# Side-chain replacements in a minibinder against 6-phosphofructokinase

The binder covered a surface of 6-phosphofructokinase made of β-strands and their connecting loops, where an exposed strand edge lay among hydrophobic and charged side chains.

Target sequence: MTISVRRLSDVLATTASGRLYRIEVFSHADRRAGPPITIRYILRTTEGERVIALDERRYRLKSGEVLTALPPAAAPRHDA

Starting 65-residue minibinder: GNPLYLRVPPPFFISGKDKLYEAFRNTFRTSDGKPPRLDVSYDEDDNIFTITLYDKVEPFEIEKL

Co-folded model of the target and the binder:
């Protein structure tokens, strides 16, 4: 059995009080030769706390507290 | 614009086992061009969505979710 783990992205997010969290997004796939193939999506803070994505900007901790994603840093458009 | 590949969980995971099921069926195709057989399950204790694909699928573009 072979598990392929990919870190897809990080999301920086804050609470209303200003506390900062980093949310890690992982994809875990069982890389067997054929079906069935299993893919899991997992979201956790760096401290290991589970989070639920409410929408593309908001996340909820188990406590019920809502985190709001920071906007990406402003940057010039990348041309090839 | 170009369609996005599905690289992160869709934002509706919280309420959306059925939405994730439909997104995958609309996104992936077997070599015969048909939607694949799949299941989606949700583990409430760990907040993990699991997608099990029973058919081999071809890579193709994903419509925006």
């Amino acid at each position: 059995m072979t598990i392929s783990v990919r870190r897809l992205s990080d999301v920086l997010a804050t609470t209303a009080s200003g506390r900062l969290y980093r949310i890690e997004v992982f994809s875990h796939a069982d890389r067997r030769a054929g079906p069935p193939i299993t893919i899991r999506y997992i979201l956790r803070t760096t401290e290991g706390e589970r989070v639920i994505a409410l929408d593309e900007r908001r996340y909820r901790l188990k406590s019920g507290e809502v985190l709001t994603a920071l906007p990406p840093a402003a940057a010039p458009r990348h041309d090839a | 614009g170009n369609p996005l590949y599905l690289r992160v969980p869709p934002p509706f995971f919280i309420s959306g086992k059925d939405k994730l099921y439909e997104a995958f069926r609309n996104t992936f195709r077997t070599s015969d061009g048909k939607p694949p057989r799949l299941d989606v399950s949700y583990d409430e204790d760990d907040n993990i969505f699991t997608i099990t694909l029973y058919d081999k699928v071809e890579p193709f573009e994903i419509e925006k979710l």

In the starting design, F49, I51 and L53 in the binder's second strand formed backbone hydrogen bonds with target Y41, I39 and I37, respectively. Binder F24, in the helix, also rested against target Y41.

All structures and binding outcomes described here were predicted by computer, and none was measured. Each variant was built on the current lead, the best design up to that point, and compared with it. Replacements always refer to binder residues.

## The N-terminal loop and the pairing strand

P11→S gave a predicted gain in binding. The loop proline had made no stable contact, whereas serine lay against target E56 and formed a backbone hydrogen bond to target Y59. The binder shifted, bringing its L4 to target I37 and its Y5 to target S4. Removing the proline ring may have freed the loop to settle, and this variant became the current lead.

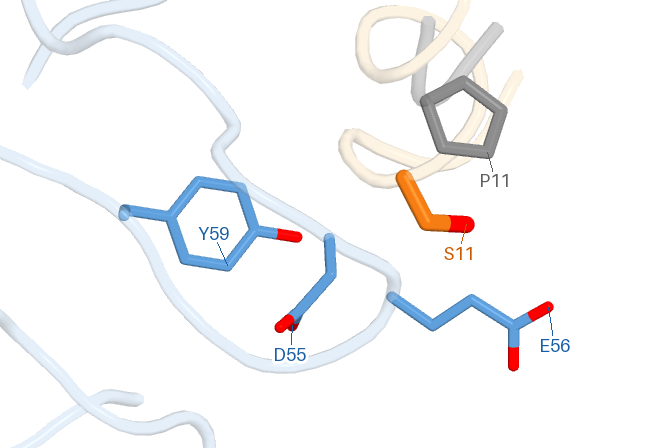
P11→S is shown near target D55, E56 and Y59, with the old side chain in gray, the new one in orange and target residues in blue. The close-ups each come from a single predicted structure, whose polar contacts are dashed; the discussion ignores those that don't recur across predictions.

Together, P9→R, I48→F and L53→F were predicted to impair binding severely. In the current lead, P9 grazed target S9 and V25, I48 met target R40 and I42, and L53 paired with target I37. The variant could not be placed reliably, so crowding by the larger side chains remained a conjecture.

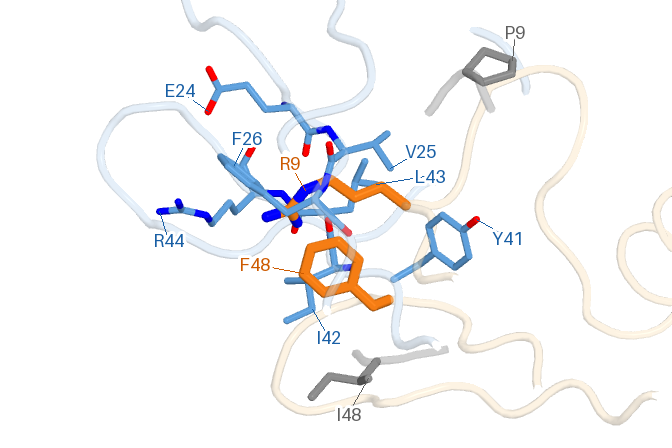
I48→F and P9→R are overlaid on the earlier pose, near target V25, F26, Y41, I42 and L43.

The variant with L4→P, I14→V and N47→G ranked better and took over as the current lead. Binder position 4 moved from target I37 to I39, and V14 touched target L54 in place of E56 while keeping A53 and D55. G47 gave up asparagine's hydrogen bond to the target V51 backbone, and binder Y5 left target S4. New nonpolar packing, including binder P3 on target A29, may have outweighed those losses, although no single replacement could be credited.

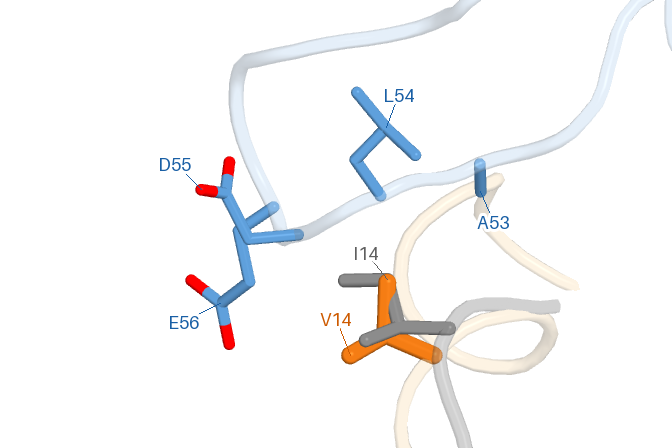
I14→V is shown beside target A53, L54, D55 and E56.

A large predicted loss followed P4→W, L53→V and K56→V. The original residues had engaged target I39, I37 and P35, respectively. No trustworthy pose emerged for the variant, leaving the cause unresolved.

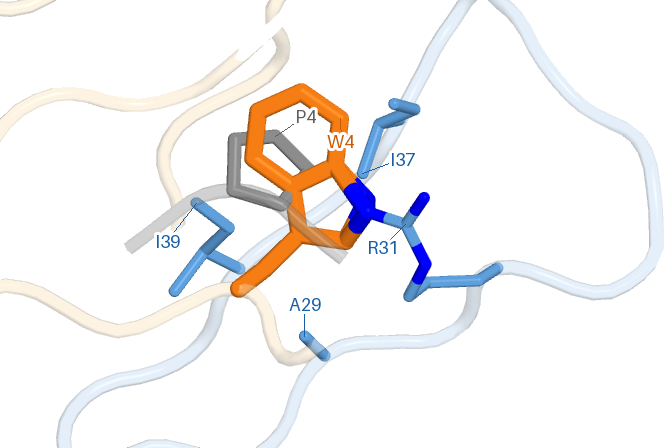
P4→W appears with target A29, R31, I37 and I39.

## The loops around the interface

F13→L, Y42→R and D55→E left predicted binding essentially unchanged and were not kept. Binder F13 had spanned target V25, Y41 and L43, while the smaller leucine, in a shifted pose, reached only Y41. Binder position 42 lost a faint contact with target I52, and position 55 still only brushed target P35. The contacts did not explain why the reduced packing was tolerated.

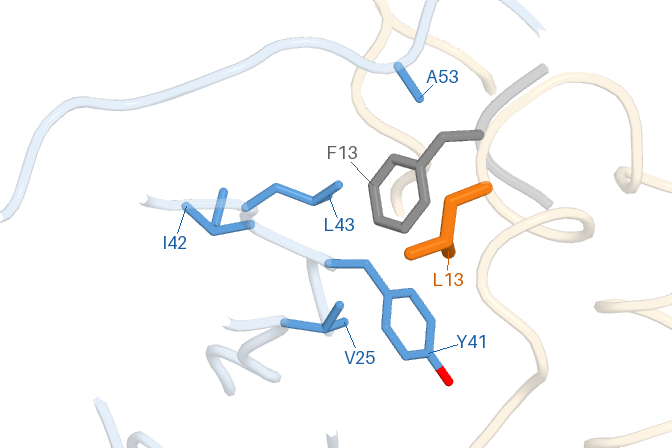
F13→L is drawn among target V25, Y41, I42, L43 and A53.

E58→R ranked level with the current lead and was set aside. Neither side chain at this loop position held a stable contact with the target, which probably made the charge reversal immaterial in this setting.

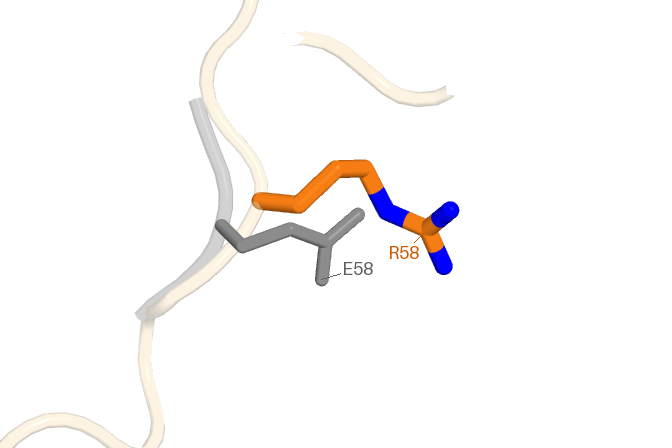
E58→R is shown with no target residue close enough to draw.

With E44→D, predicted binding was again much the same, and the current lead stood. Both acidic side chains merely skimmed target I52, so shortening this loop residue apparently disturbed little.

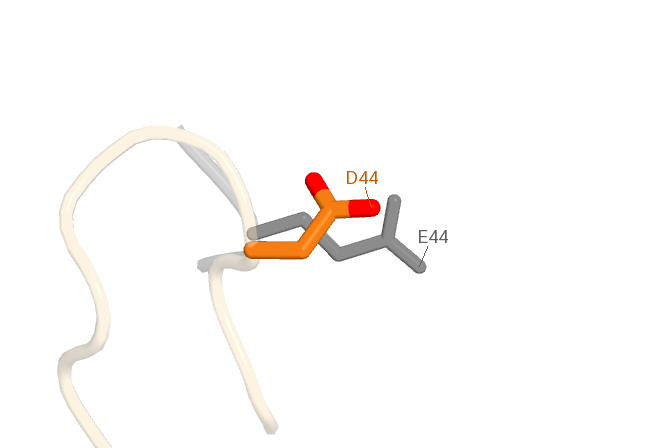
E44→D appears without any target residue in drawing range.

## The strand edge and the aromatic contacts

T52→L made no appreciable difference to predicted binding and was not adopted. Leucine lay more fully against target T38 than threonine had, and binder L53 gained packing on target I37. Binder K56 lost its contact with target P35, possibly offsetting these additions.

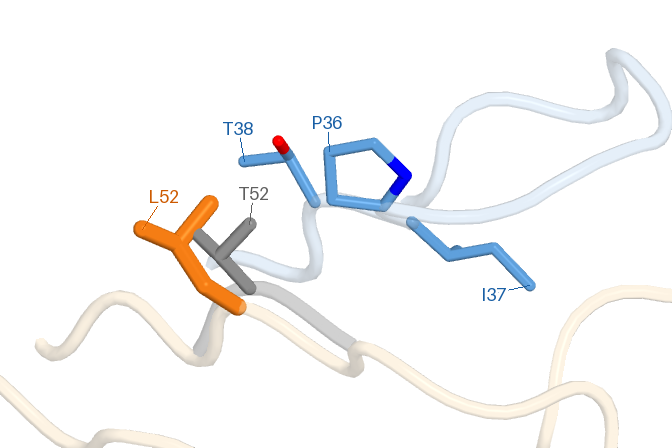
T52→L is shown alongside target P36, I37 and T38.

F49→L was predicted to boost binding and was carried forward. Leucine preserved the strand's backbone hydrogen bond with target Y41 and added packing against that residue, suggesting a better fit than the rigid phenyl ring. Elsewhere, binder P10 reached target L43, binder F13 reached target I42, and binder S15 hydrogen-bonded to target E56.

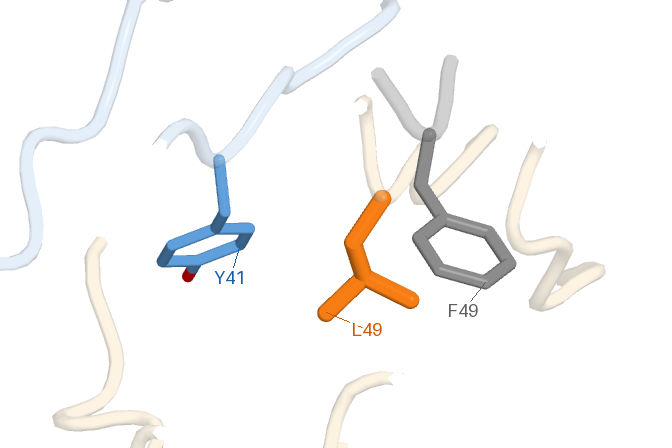
F49→L is shown next to target Y41.

The combination of Y5→D, F13→Y and E44→K was predicted to bind more weakly. Binder D5 formed a salt bridge with target R6 but lacked tyrosine's packing on target R6 and L8, while K44 stayed peripheral. Binder F13 had nestled among target V25, Y41, I42 and L43, yet tyrosine held none of these contacts. Its hydroxyl may have been unwelcome in that hydrophobic patch, though the replacement was not tested alone.

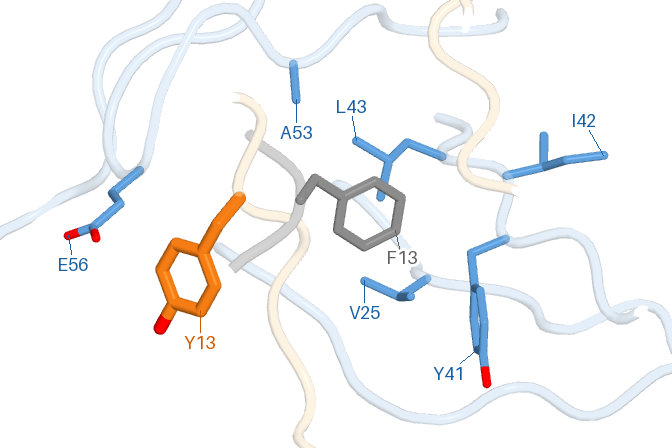
F13→Y is drawn with target V25, Y41, I42, L43, A53 and E56.

## The terminal loops

P4→D, L49→M and Y54→L together ranked worse. Where proline had only grazed target I39, binder D4 gained hydrogen bonds to target S4 and S27. However, M49 kept only the backbone bond to target Y41, and L54 barely reached target P36, on which tyrosine had rested. The added polar contacts seemed not to repay the lost packing.

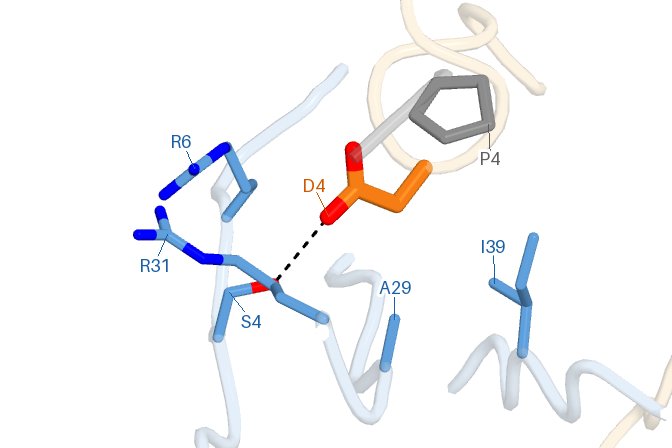
P4→D is shown near target S4, R6, A29, R31 and I39.

R7→Q was neutral for predicted binding and was not retained. Glutamine lay against target L8 as arginine had, suggesting that this contact did not need a positive charge.

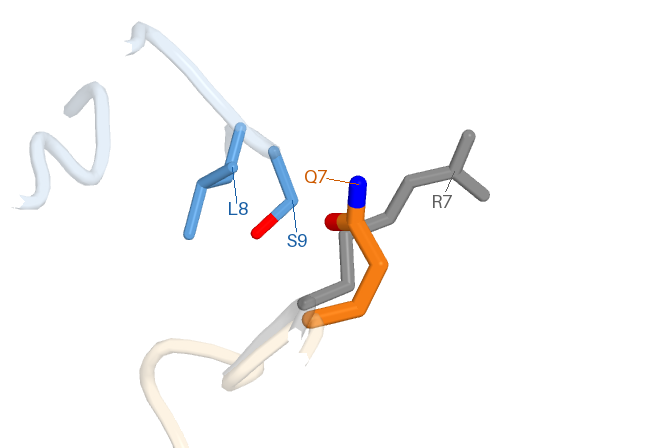
R7→Q appears beside target L8 and S9.

A variant carrying L6→P, K56→A and E58→R was predicted to bind more tightly and became the current lead. Binder P6 lost a backbone hydrogen bond to target Y41, and A56 made only glancing contacts. Unlike the glutamate it replaced, R58 hydrogen-bonded to the target D30 backbone and lay along target R31, A33 and I37. Binder Y5 and F24 also gained packing on target I39, as did L53 on target I37. Because E58→R alone had been neutral in an earlier design, the arginine probably needed other changes to bring it within reach.

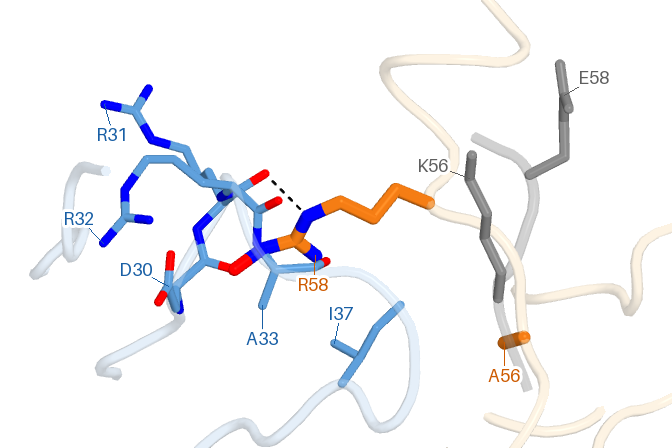
E58→R and K56→A are shown near target D30, R31, R32, A33 and I37, with the old binder overlaid on the new pose.

## The pairing strand and its neighbors

T52→G, L53→F and A56→V were predicted to diminish binding sharply. Binder positions 52 and 56 remained marginal contacts, while F53 kept the pairing with target I37 and extended to target I39. However, binder F24 lost target I39, P10 lost target D10, and R58 lost its bond to target D30. The bulky ring may have displaced its neighbors, and glycine may have loosened the strand.

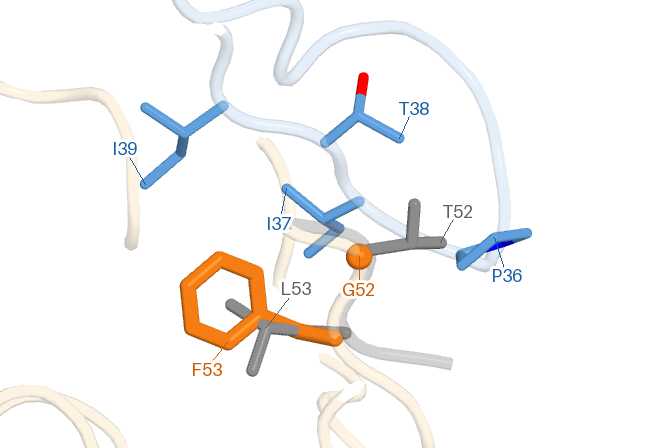
L53→F and T52→G are drawn against target P36, I37, T38 and I39.

The set P10→V, I48→T and L53→V ranked far worse. Binder V10 retained proline's packing partners but lost the backbone hydrogen bond to target Y59. The shorter V53 still paired with target I37 but no longer packed against it. Either loss could have mattered, and new contacts from T48 to target I42 and R50 evidently did not compensate.

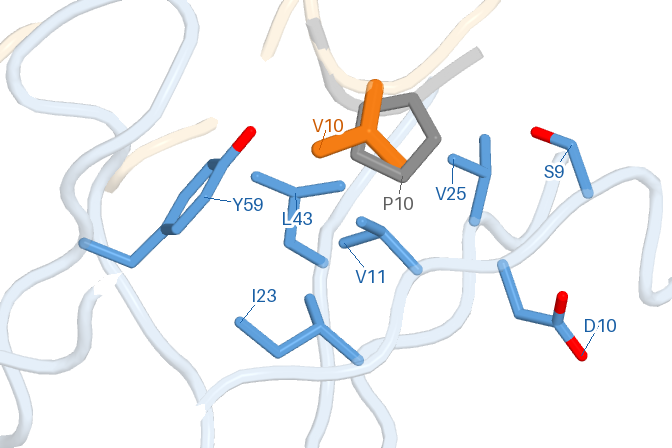
P10→V is shown among target S9, D10, V11, I23, V25, L43 and Y59.

Y42→D, L53→F and Y54→W also produced a large predicted loss. Binder Y42, in the first strand, had touched target A53 and hydrogen-bonded to its backbone, and the short aspartate did neither. F53 packed against target I39 instead of I37, and W54 settled on target P36. The pose shifted and the binder's N-terminal loop lost contacts with target S9, D10 and I39, suggesting disruption well beyond the replaced sites.

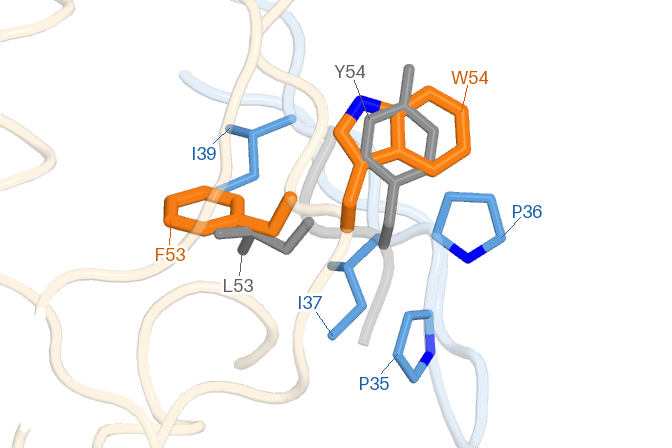
L53→F and Y54→W appear with target P35, P36, I37 and I39.

I51→L, T52→N and R58→H were predicted to impair binding. Binder L51 preserved the contacts with target I39 and Y41, and N52 added a hydrogen bond to target T38. H58 kept only target I37, losing D30, R31 and A33. Histidine's shorter reach was a plausible cause, but it was not isolated.

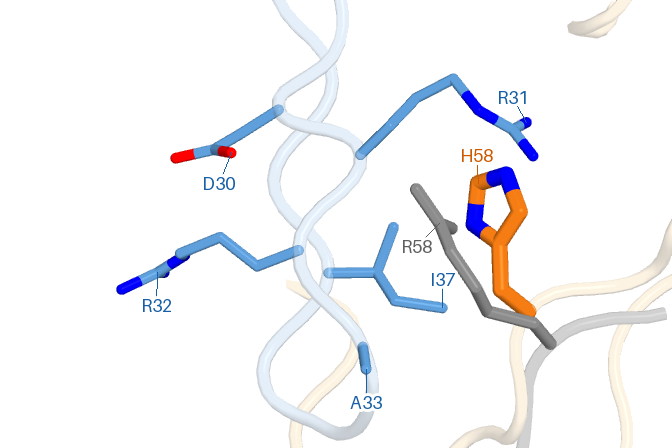
R58→H is shown near target D30, R31, R32, A33 and I37.

## The whole interface

The best design carried L4→P, L6→P, P11→S, I14→V, N47→G, F49→L, K56→A and E58→R. It ranked far better than the starting design, and its interface was predicted with confidence.

Final sequence: GNPPYPRVPPSFFVSGKDKLYEAFRNTFRTSDGKPPRLDVSYDEDDGILTITLYDAVRPFEIEKL

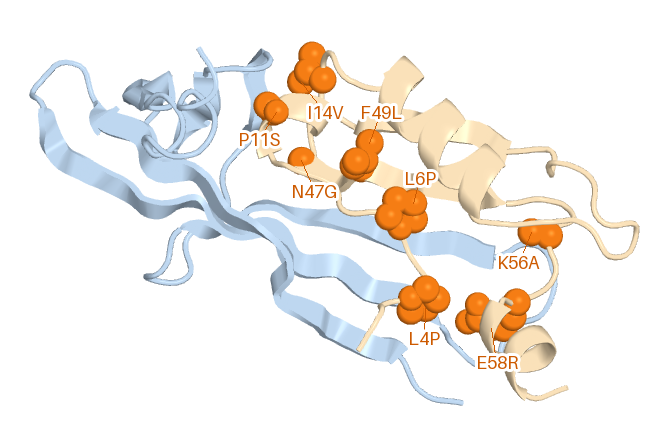
The final complex is shown with the target in pale blue, the binder in pale orange and the side chains that differ from the start as orange spheres.

The predictions favored a binder strand that paired with target Y41, I39 and I37 through aliphatic residues at positions 49, 51 and 53, supported by F24 from the helix. In the binder's N-terminal loop, they favored nonpolar P10 and F13 over target V25 and L43, with a small serine at 11 beside target E56 and Y59. On the flanks, the long side chains of binder Y42 and R58 hydrogen-bonded to the target backbone at A53 and D30. Only serine at 11 and leucine at 49 produced predicted gains as single replacements, while binder positions 7, 44 and 52 tolerated the single changes tried.

The predictions argued most strongly for keeping leucine at binder position 53, since every variant with phenylalanine or valine there ranked far worse, although each carried other replacements. With the same caveat, they disfavored valine at 10, tyrosine at 13, aspartate at 42 and histidine at 58, and more generally any new polar contact that came at the expense of packing around target I37 and Y41.